Variants of a minibinder against the toxin RelE

The target was the bacterial addiction module toxin RelE.

Target sequence: MSRVREIVRSTQFKRDFKKISASGRYSVSDFLEVVNLLAHDIPLPQKNRDHALTGEWKGFRECHIKPDWLLIYEKPQGQLILVLARTGSHSELF

Starting binder sequence: SRLERLERLYDALQYLLLRLIQEMIRTDMRFMAAGGEENEALRRELKRRHRGIEAVYAAFNRTPMAVAAQ

A model of the two together, with the target as the first chain:
């Protein structure tokens, strides 16, 4: 059976996605492309600047769907899930 | 209240969007496993799901709550 992660969202992601979608600047196709790769455990291309976070974000990763559209996510150890933790611009998240 | 109904609609549309994305991802996996380009029925299903995702997203962006959430 092929492995693909189940996508789940955090409560905060629900609010984040609502806000960034309301801006009208971004397309769901860009989001889908990145999430598709993450769910299949395919490495993201260089342009997405995928990297591990540290400190209080230890265990999470960040990537760029677009230069100013960030996605913070987690792949919990031992589970076949992809947790969408946060999304938005750098100023909204940090 | 009217605000509560709009919020429930917004939440339902976001949920539907994520469900459609998940199903499209699973269809991609089955497409690759079934030999890809040669499975025309799966290709057509994938295209339908893409159109559905775009339609739900367009509806999501038109809700009054989405406009007000800036």
């Amino acid at each position: 059976m092929s492995r693909v992660r189940e996508i789940v969202r955090s409560t905060q992601f629900k609010r984040d996605f609502k806000k960034i979608s309301a801006s009208g600047r971004y397309s769901v196709s860009d989001f889908l492309e990145v999430v598709n790769l993450l769910a299949h455990d395919i490495p993201l291309p260089q342009k997405n600047r995928d990297h591990a976070l540290t400190g209080e974000w230890k265990g999470f990763r960040e990537c760029h769907i677009k230069p100013d559209w960030l996605l913070i996510y987690e792949k919990p150890q031992g589970q076949l899930i992809l947790v969408l933790a946060r999304t938005g611009s750098h100023s909204e998240l940090f | 209240s009217r605000l509560e109904r709009l919020e429930r609609l917004y939440d339902a549309l976001q949920y539907l969007l994520l469900r459609l994305i998940q199903e499209m991802i699973r269809t991609d996996m089955r497409f690759m496993a079934a030999g890809g380009e040669e499975n025309e029925a799966l290709r057509r299903e994938l295209k339908r799901r893409h159109r559905g995702i775009e339609a739900v997203y367009a509806a999501f962006n038109r809700t009054p709550m989405a406009v007000a959430a800036q």

All structures and effects on binding described here were predicted by computation, and none was measured in the laboratory.

The Y15A variant showed improved predicted binding over the starting design. The start could not be placed reliably on the target, whereas the variant took a defined position, with Ala15 on the binder's first helix just grazing target Arg9. Since alanine contributed so little contact, the gain may have come from removing an obstructive ring. This variant became the reference, the best design so far and the base for further mutations.

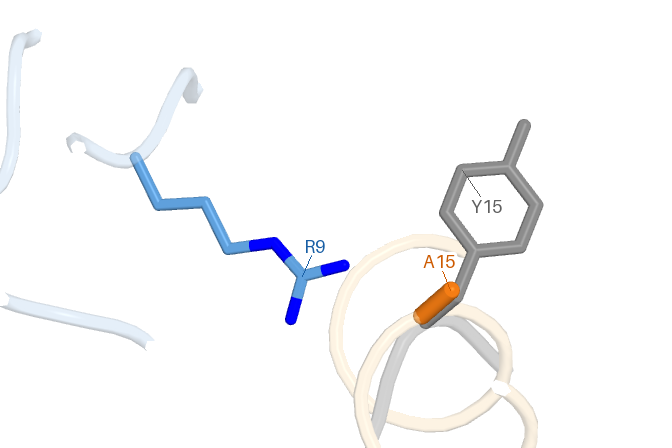
Y15A beside target Arg9, with the old side chain in gray, the new one in orange and the target in blue. These views use one predicted model apiece and draw its polar contacts as dashes; the text goes by what most predictions agree on, which may be fewer bonds.

With I25F, the binder likely ranked below the reference. Binder Ile25, on the first helix, had nestled against target Val4, Val35, Asn36, Ala39 and His40, and with phenylalanine no dependable complex emerged. The rigid ring was probably a poor match for a site that accommodated a compact, branched side chain. Ile25 stayed.

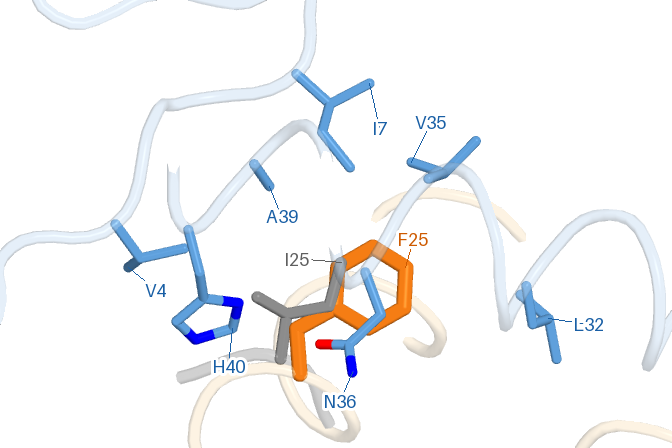
I25F among target Val4, Ile7, Leu32, Val35, Asn36, Ala39 and His40.

The model output for Y57L was impaired binding. On the binder's second helix, Tyr57 had lain against target Phe17, Ser21, Ser27 and Val28 and hydrogen-bonded to the backbone of target Tyr26. Leucine offers neither a broad ring nor a hydroxyl, which may explain why the binder's placement became uncertain. The mutation was dropped.

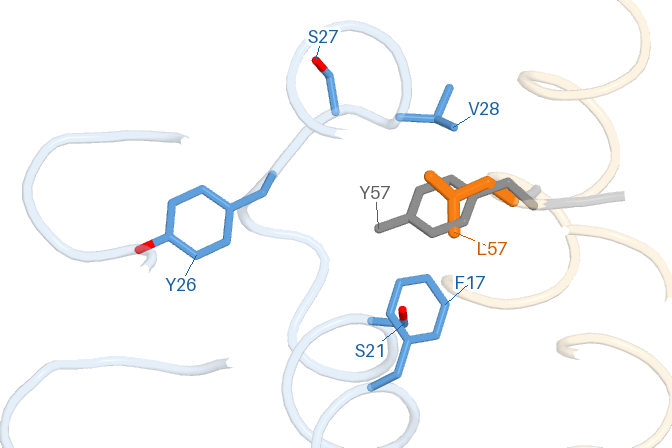
Y57L with target Phe17, Ser21, Tyr26, Ser27 and Val28.

Adding Q22S was predicted to make binding weaker. Binder Gln22, on the first helix, had hydrogen-bonded to the backbone of target Arg5 and Ile7 and touched target Glu6, along a strand and its adjoining loop. The variant had no clear binding arrangement, plausibly because serine was too short to replace the amide's bonds. Gln22 was retained.

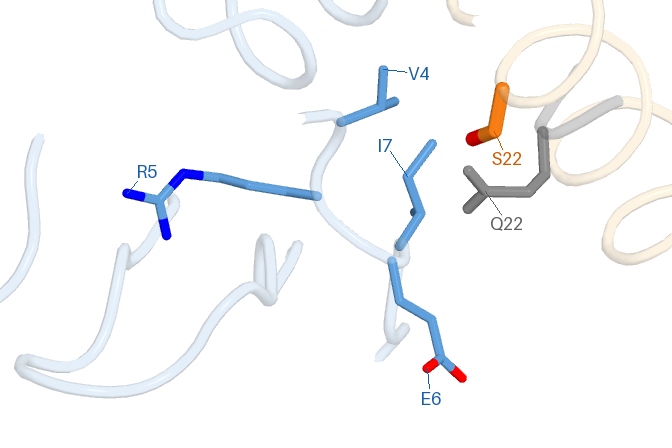
Q22S alongside target Val4, Arg5, Glu6 and Ile7.

Following F60V, modelled binding was reduced. Phe60, on the binder's second helix, had covered target Phe17, Lys18 and Ser21, and the valine variant could not be positioned with confidence. Valine probably could not span that helical surface, and it is also less suited to forming a helix. The reference stood.

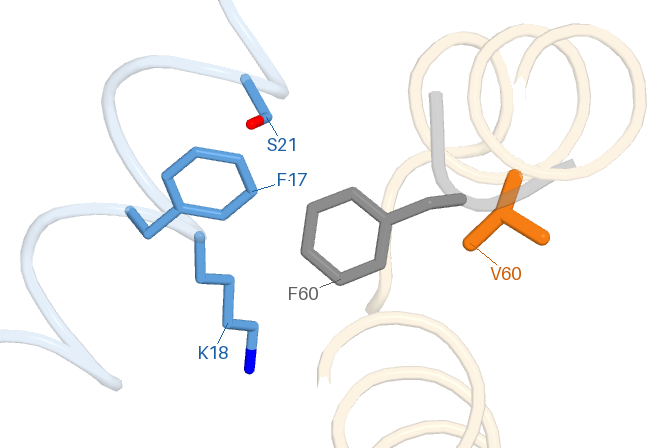
F60V laid onto the earlier design's pose, with target Phe17, Lys18 and Ser21.

L18F on the binder sent predicted binding far up against the reference. Leu18, on the first helix, had contacted only target Arg9, while Phe18 also reached target Ile7, Phe13, Phe17, Phe31 and Leu84. The ring appeared to fill an aromatic-rich pocket that leucine had left vacant. Elsewhere, binder Asp11 gained a salt bridge to target Lys18 and binder Ile53 met target Leu32, although binder Ile25 lost touch with target Val35. L18F was carried forward.

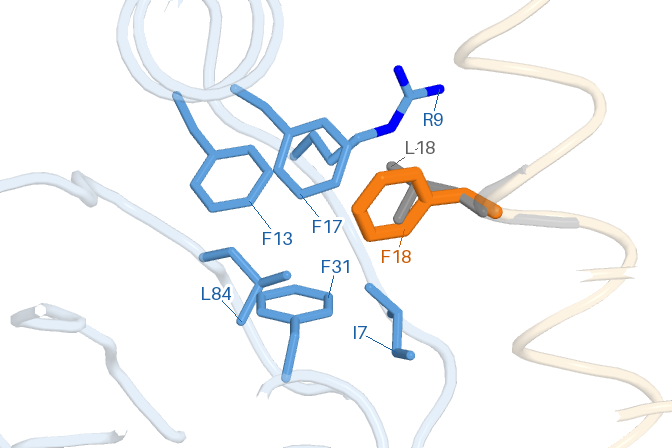
L18F among target Ile7, Arg9, Phe13, Phe17, Phe31 and Leu84.

The M29G variant showed improved computed binding. Binder Met29, on the first helix, had leaned on target Ser2, Arg3, Val4 and His40, whereas glycine only brushed His40. Its neighbours gained, however: binder Ile25 recovered target Val35, and binder Asp28 and Met32 settled against target Asn36 and Ile42, respectively. Removing the long side chain may have let this stretch of helix sit more snugly. M29G joined the reference.

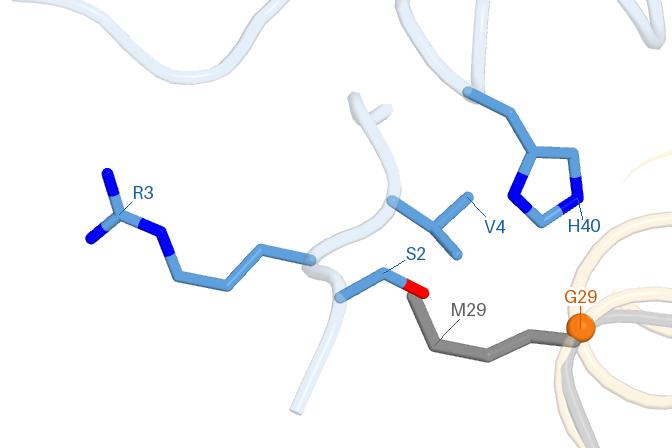
M29G with target Ser2, Arg3, Val4 and His40.

With I25F/E54K, the binder likely ranked below the reference. Binder Phe25 reached target Ile7 and Leu32 but gave up packing against Val4 and His40, while binder Phe18, Asp28 and Tyr57 each lost some contact. On the second helix, Glu54 had hydrogen-bonded to target Ser29, whereas Lys54 merely skimmed target Val28 and Ser29. The result agreed with that of I25F alone, leaving the effect of E54K unresolved. Neither was kept.

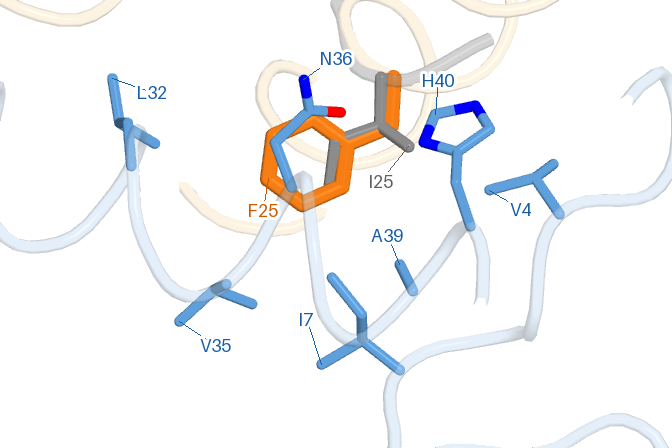
I25F shown against target Val4, Ile7, Leu32, Val35, Asn36, Ala39 and His40.

The model output for Y10Q/P64S was improved binding. On the binder's first helix, Gln10 rested against target Lys18, which Tyr10 had hardly reached. On the second, Pro64 had made no consistent contact, while Ser64 hydrogen-bonded to target Ser21 and touched target Ala22. Binder Phe60 also gained packing against target Phe17 and Lys18. Replacing a proline may have relaxed the helix, but neither mutation was tested alone. Both entered the reference.

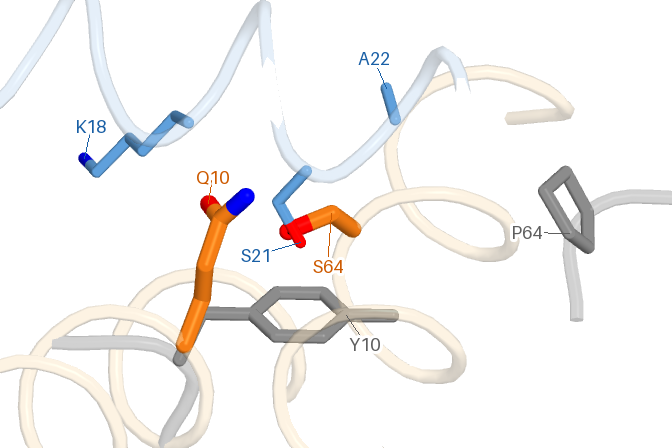
Y10Q/P64S with target Lys18, Ser21 and Ala22, the old binder laid onto the new pose.

Adding L17E/Y57S was predicted to weaken binding. Binder Glu17, on the first helix, kept leucine's contact with target Phe17 and added a hydrogen bond to target Tyr26. Binder Ser57, however, lost tyrosine's packing against target Phe17, Tyr26 and Val28, along with its hydrogen bond to the target backbone. Given the Y57L result, losing the tyrosine was the likelier cause, though the pair could not be separated. Both were discarded.

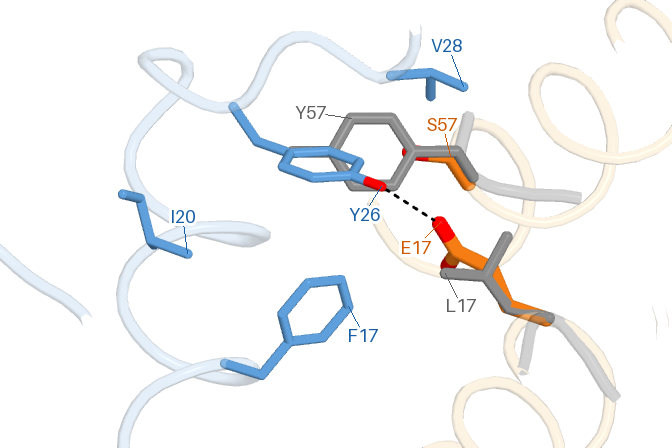
L17E/Y57S with target Phe17, Ile20, Tyr26 and Val28.

Following I21N/S64E, predicted binding was greatly reduced, and no reliable complex remained. Binder Ile21, on the first helix, had sat against target Phe31 and Leu32, hydrophobic partners that offer little to a polar asparagine. S64E put a longer, charged side chain where serine had hydrogen-bonded to target Ser21. Either change or both could have been responsible, and the reference was left as it was.

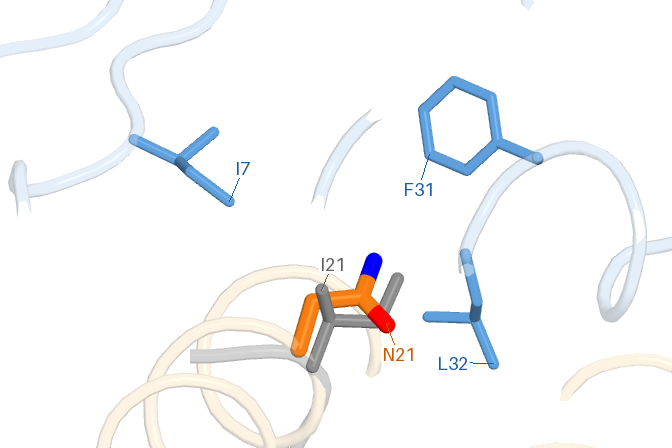
I21N laid onto the earlier design's pose, with target Ile7, Phe31 and Leu32.

A15Q on the binder left modelled binding about flat against the reference. Gln15 formed a hydrogen bond to target Arg9, which alanine had only grazed, while binder Phe18 slipped away from target Leu84. A new hydrogen bond often earns little when both partners must give up water to form it. The position seemed to tolerate a flexible side chain as well as a small one, and Ala15 stayed.

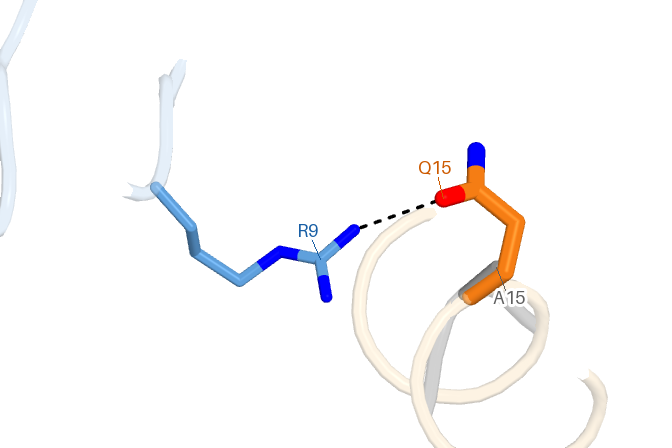
A15Q beside target Arg9.

The Q14W variant showed essentially unchanged predicted binding. Binder Gln14, on the first helix, had hydrogen-bonded to target Arg9 and the backbone of target Lys14. Tryptophan exchanged those bonds for broader packing across target Arg9, Phe13, Lys14 and Phe17, but binder Phe18 lost contact with target Phe17 and Leu84. The gains and losses may have cancelled, and the mutation was not adopted.

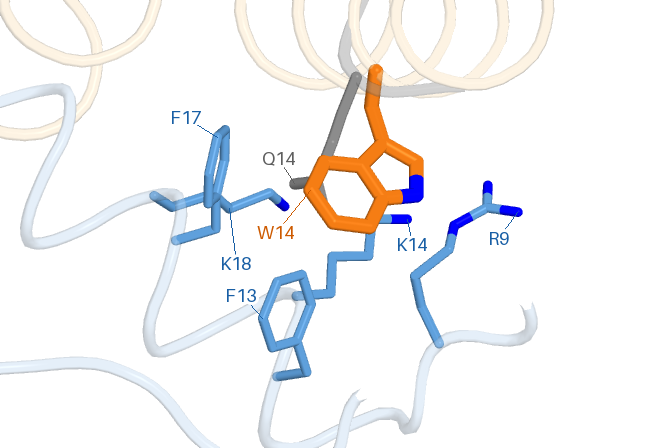
Q14W with target Arg9, Phe13, Lys14, Phe17 and Lys18.

With Q10Y/I25N, the binder likely ranked far below the reference. Binder Tyr10 stayed against target Lys18 and hydrogen-bonded to its backbone, although the salt bridge from binder Asp11 disappeared. Binder Asn25 hydrogen-bonded to target Asn36 but surrendered the packing against target Val4, Val35, Ala39 and His40. Earlier references had carried Tyr10, so the lost hydrophobic contact at position 25 was the stronger suspect, without being isolated. Neither mutation was retained.

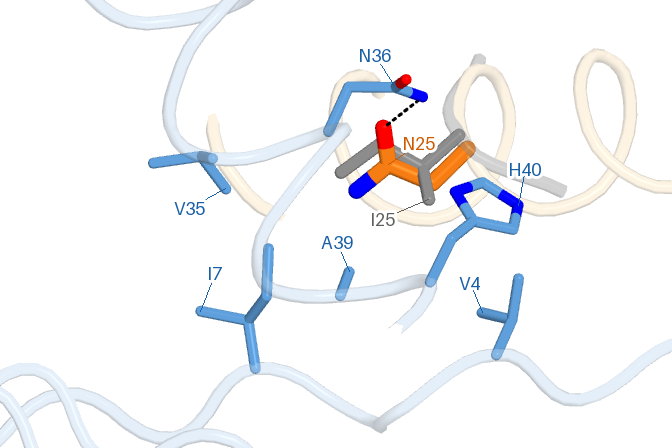
I25N among target Val4, Ile7, Val35, Asn36, Ala39 and His40.

The model output for Q14E was roughly unaltered binding. Binder Glu14 made a salt bridge with target Arg9 but lacked glutamine's contact with target Phe17 and its hydrogen bond to the backbone of target Lys14. As with tryptophan, one set of interactions apparently stood in for another of similar worth. The reference kept Gln14.

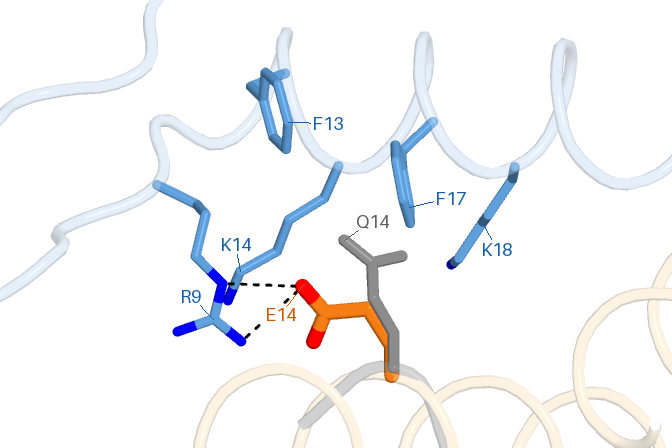
Q14E with target Arg9, Phe13, Lys14, Phe17 and Lys18.

Adding L17V made computed binding little different. Binder Leu17 had touched target Phe17, and the shorter valine had no persistent partner on the target. That contact was presumably dispensable, perhaps because several other binder side chains also covered the same ring. Leu17 remained.

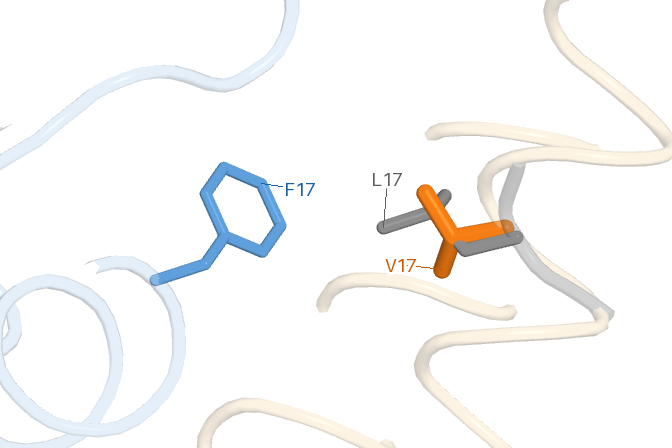
L17V beside target Phe17.

Following N39R/N61E, predicted binding was enhanced. Both positions lay on the binder's second helix, and neither Asn39 nor Arg39 made lasting contact with the target. Binder Asn61 had hydrogen-bonded to target Ser21, whereas Glu61 rested against target Gly24 in a loop. Binder Tyr57 regained target Ser21 but lost its packing and hydrogen bond with target Tyr26. These contacts did not explain the improvement or reveal which mutation caused it. Both were kept.

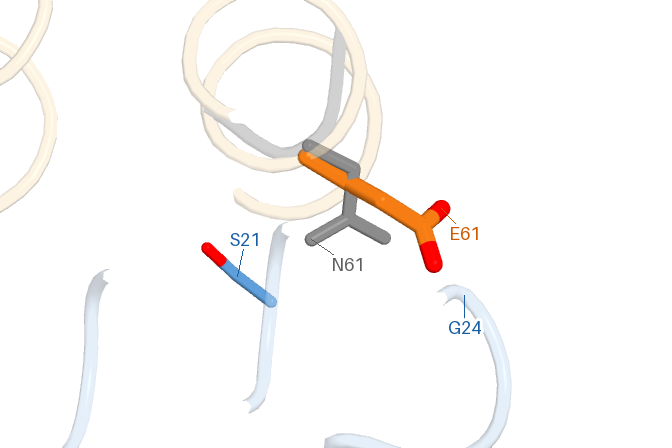
N61E with target Ser21 and Gly24.

The best design overall carried Y10Q/Y15A/L18F/M29G/N39R/N61E/P64S. It was predicted to bind far better than the start, with a confidently modelled interface.

Final binder sequence: SRLERLERLQDALQALLFRLIQEMIRTDGRFMAAGGEEREALRRELKRRHRGIEAVYAAFERTSMAVAAQ

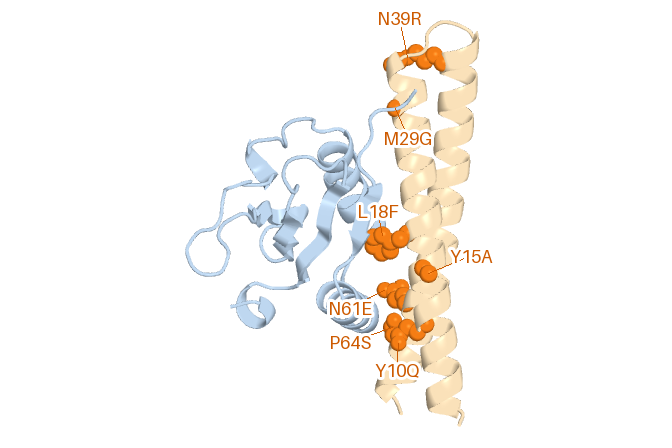
The whole final complex, with the target in pale blue, the binder in pale orange and the side chains that differ from the start as orange spheres.

Against RelE, the predictions favored a first helix with well-fitted hydrophobic side chains. The clearest single gain came from phenylalanine at binder position 18, among target Ile7, Arg9, Phe13, Phe17 and Phe31. Binder position 25 did best with isoleucine against target Val4, Val35 and Ala39, and position 22 with a glutamine able to reach the target backbone. Binder Ile21, against target Phe31 and Leu32, also appeared worth keeping, although it was changed only in a pair. On the second helix, the predictions favored the aromatic Tyr57 and Phe60 over target Phe17 and its neighbours.

Around this core, they favored glycine over methionine at binder position 29, and alanine or glutamine at 15. Position 14 accepted glutamine, glutamate or tryptophan, and 17 accepted leucine or valine. Gln10 with Ser64, and Arg39 with Glu61, were supported only as pairs. The choices to avoid, by these predictions, were tyrosine at 15, phenylalanine at 25, shorter side chains at 22, 57 or 60, and probably polar replacements at 21 or 25.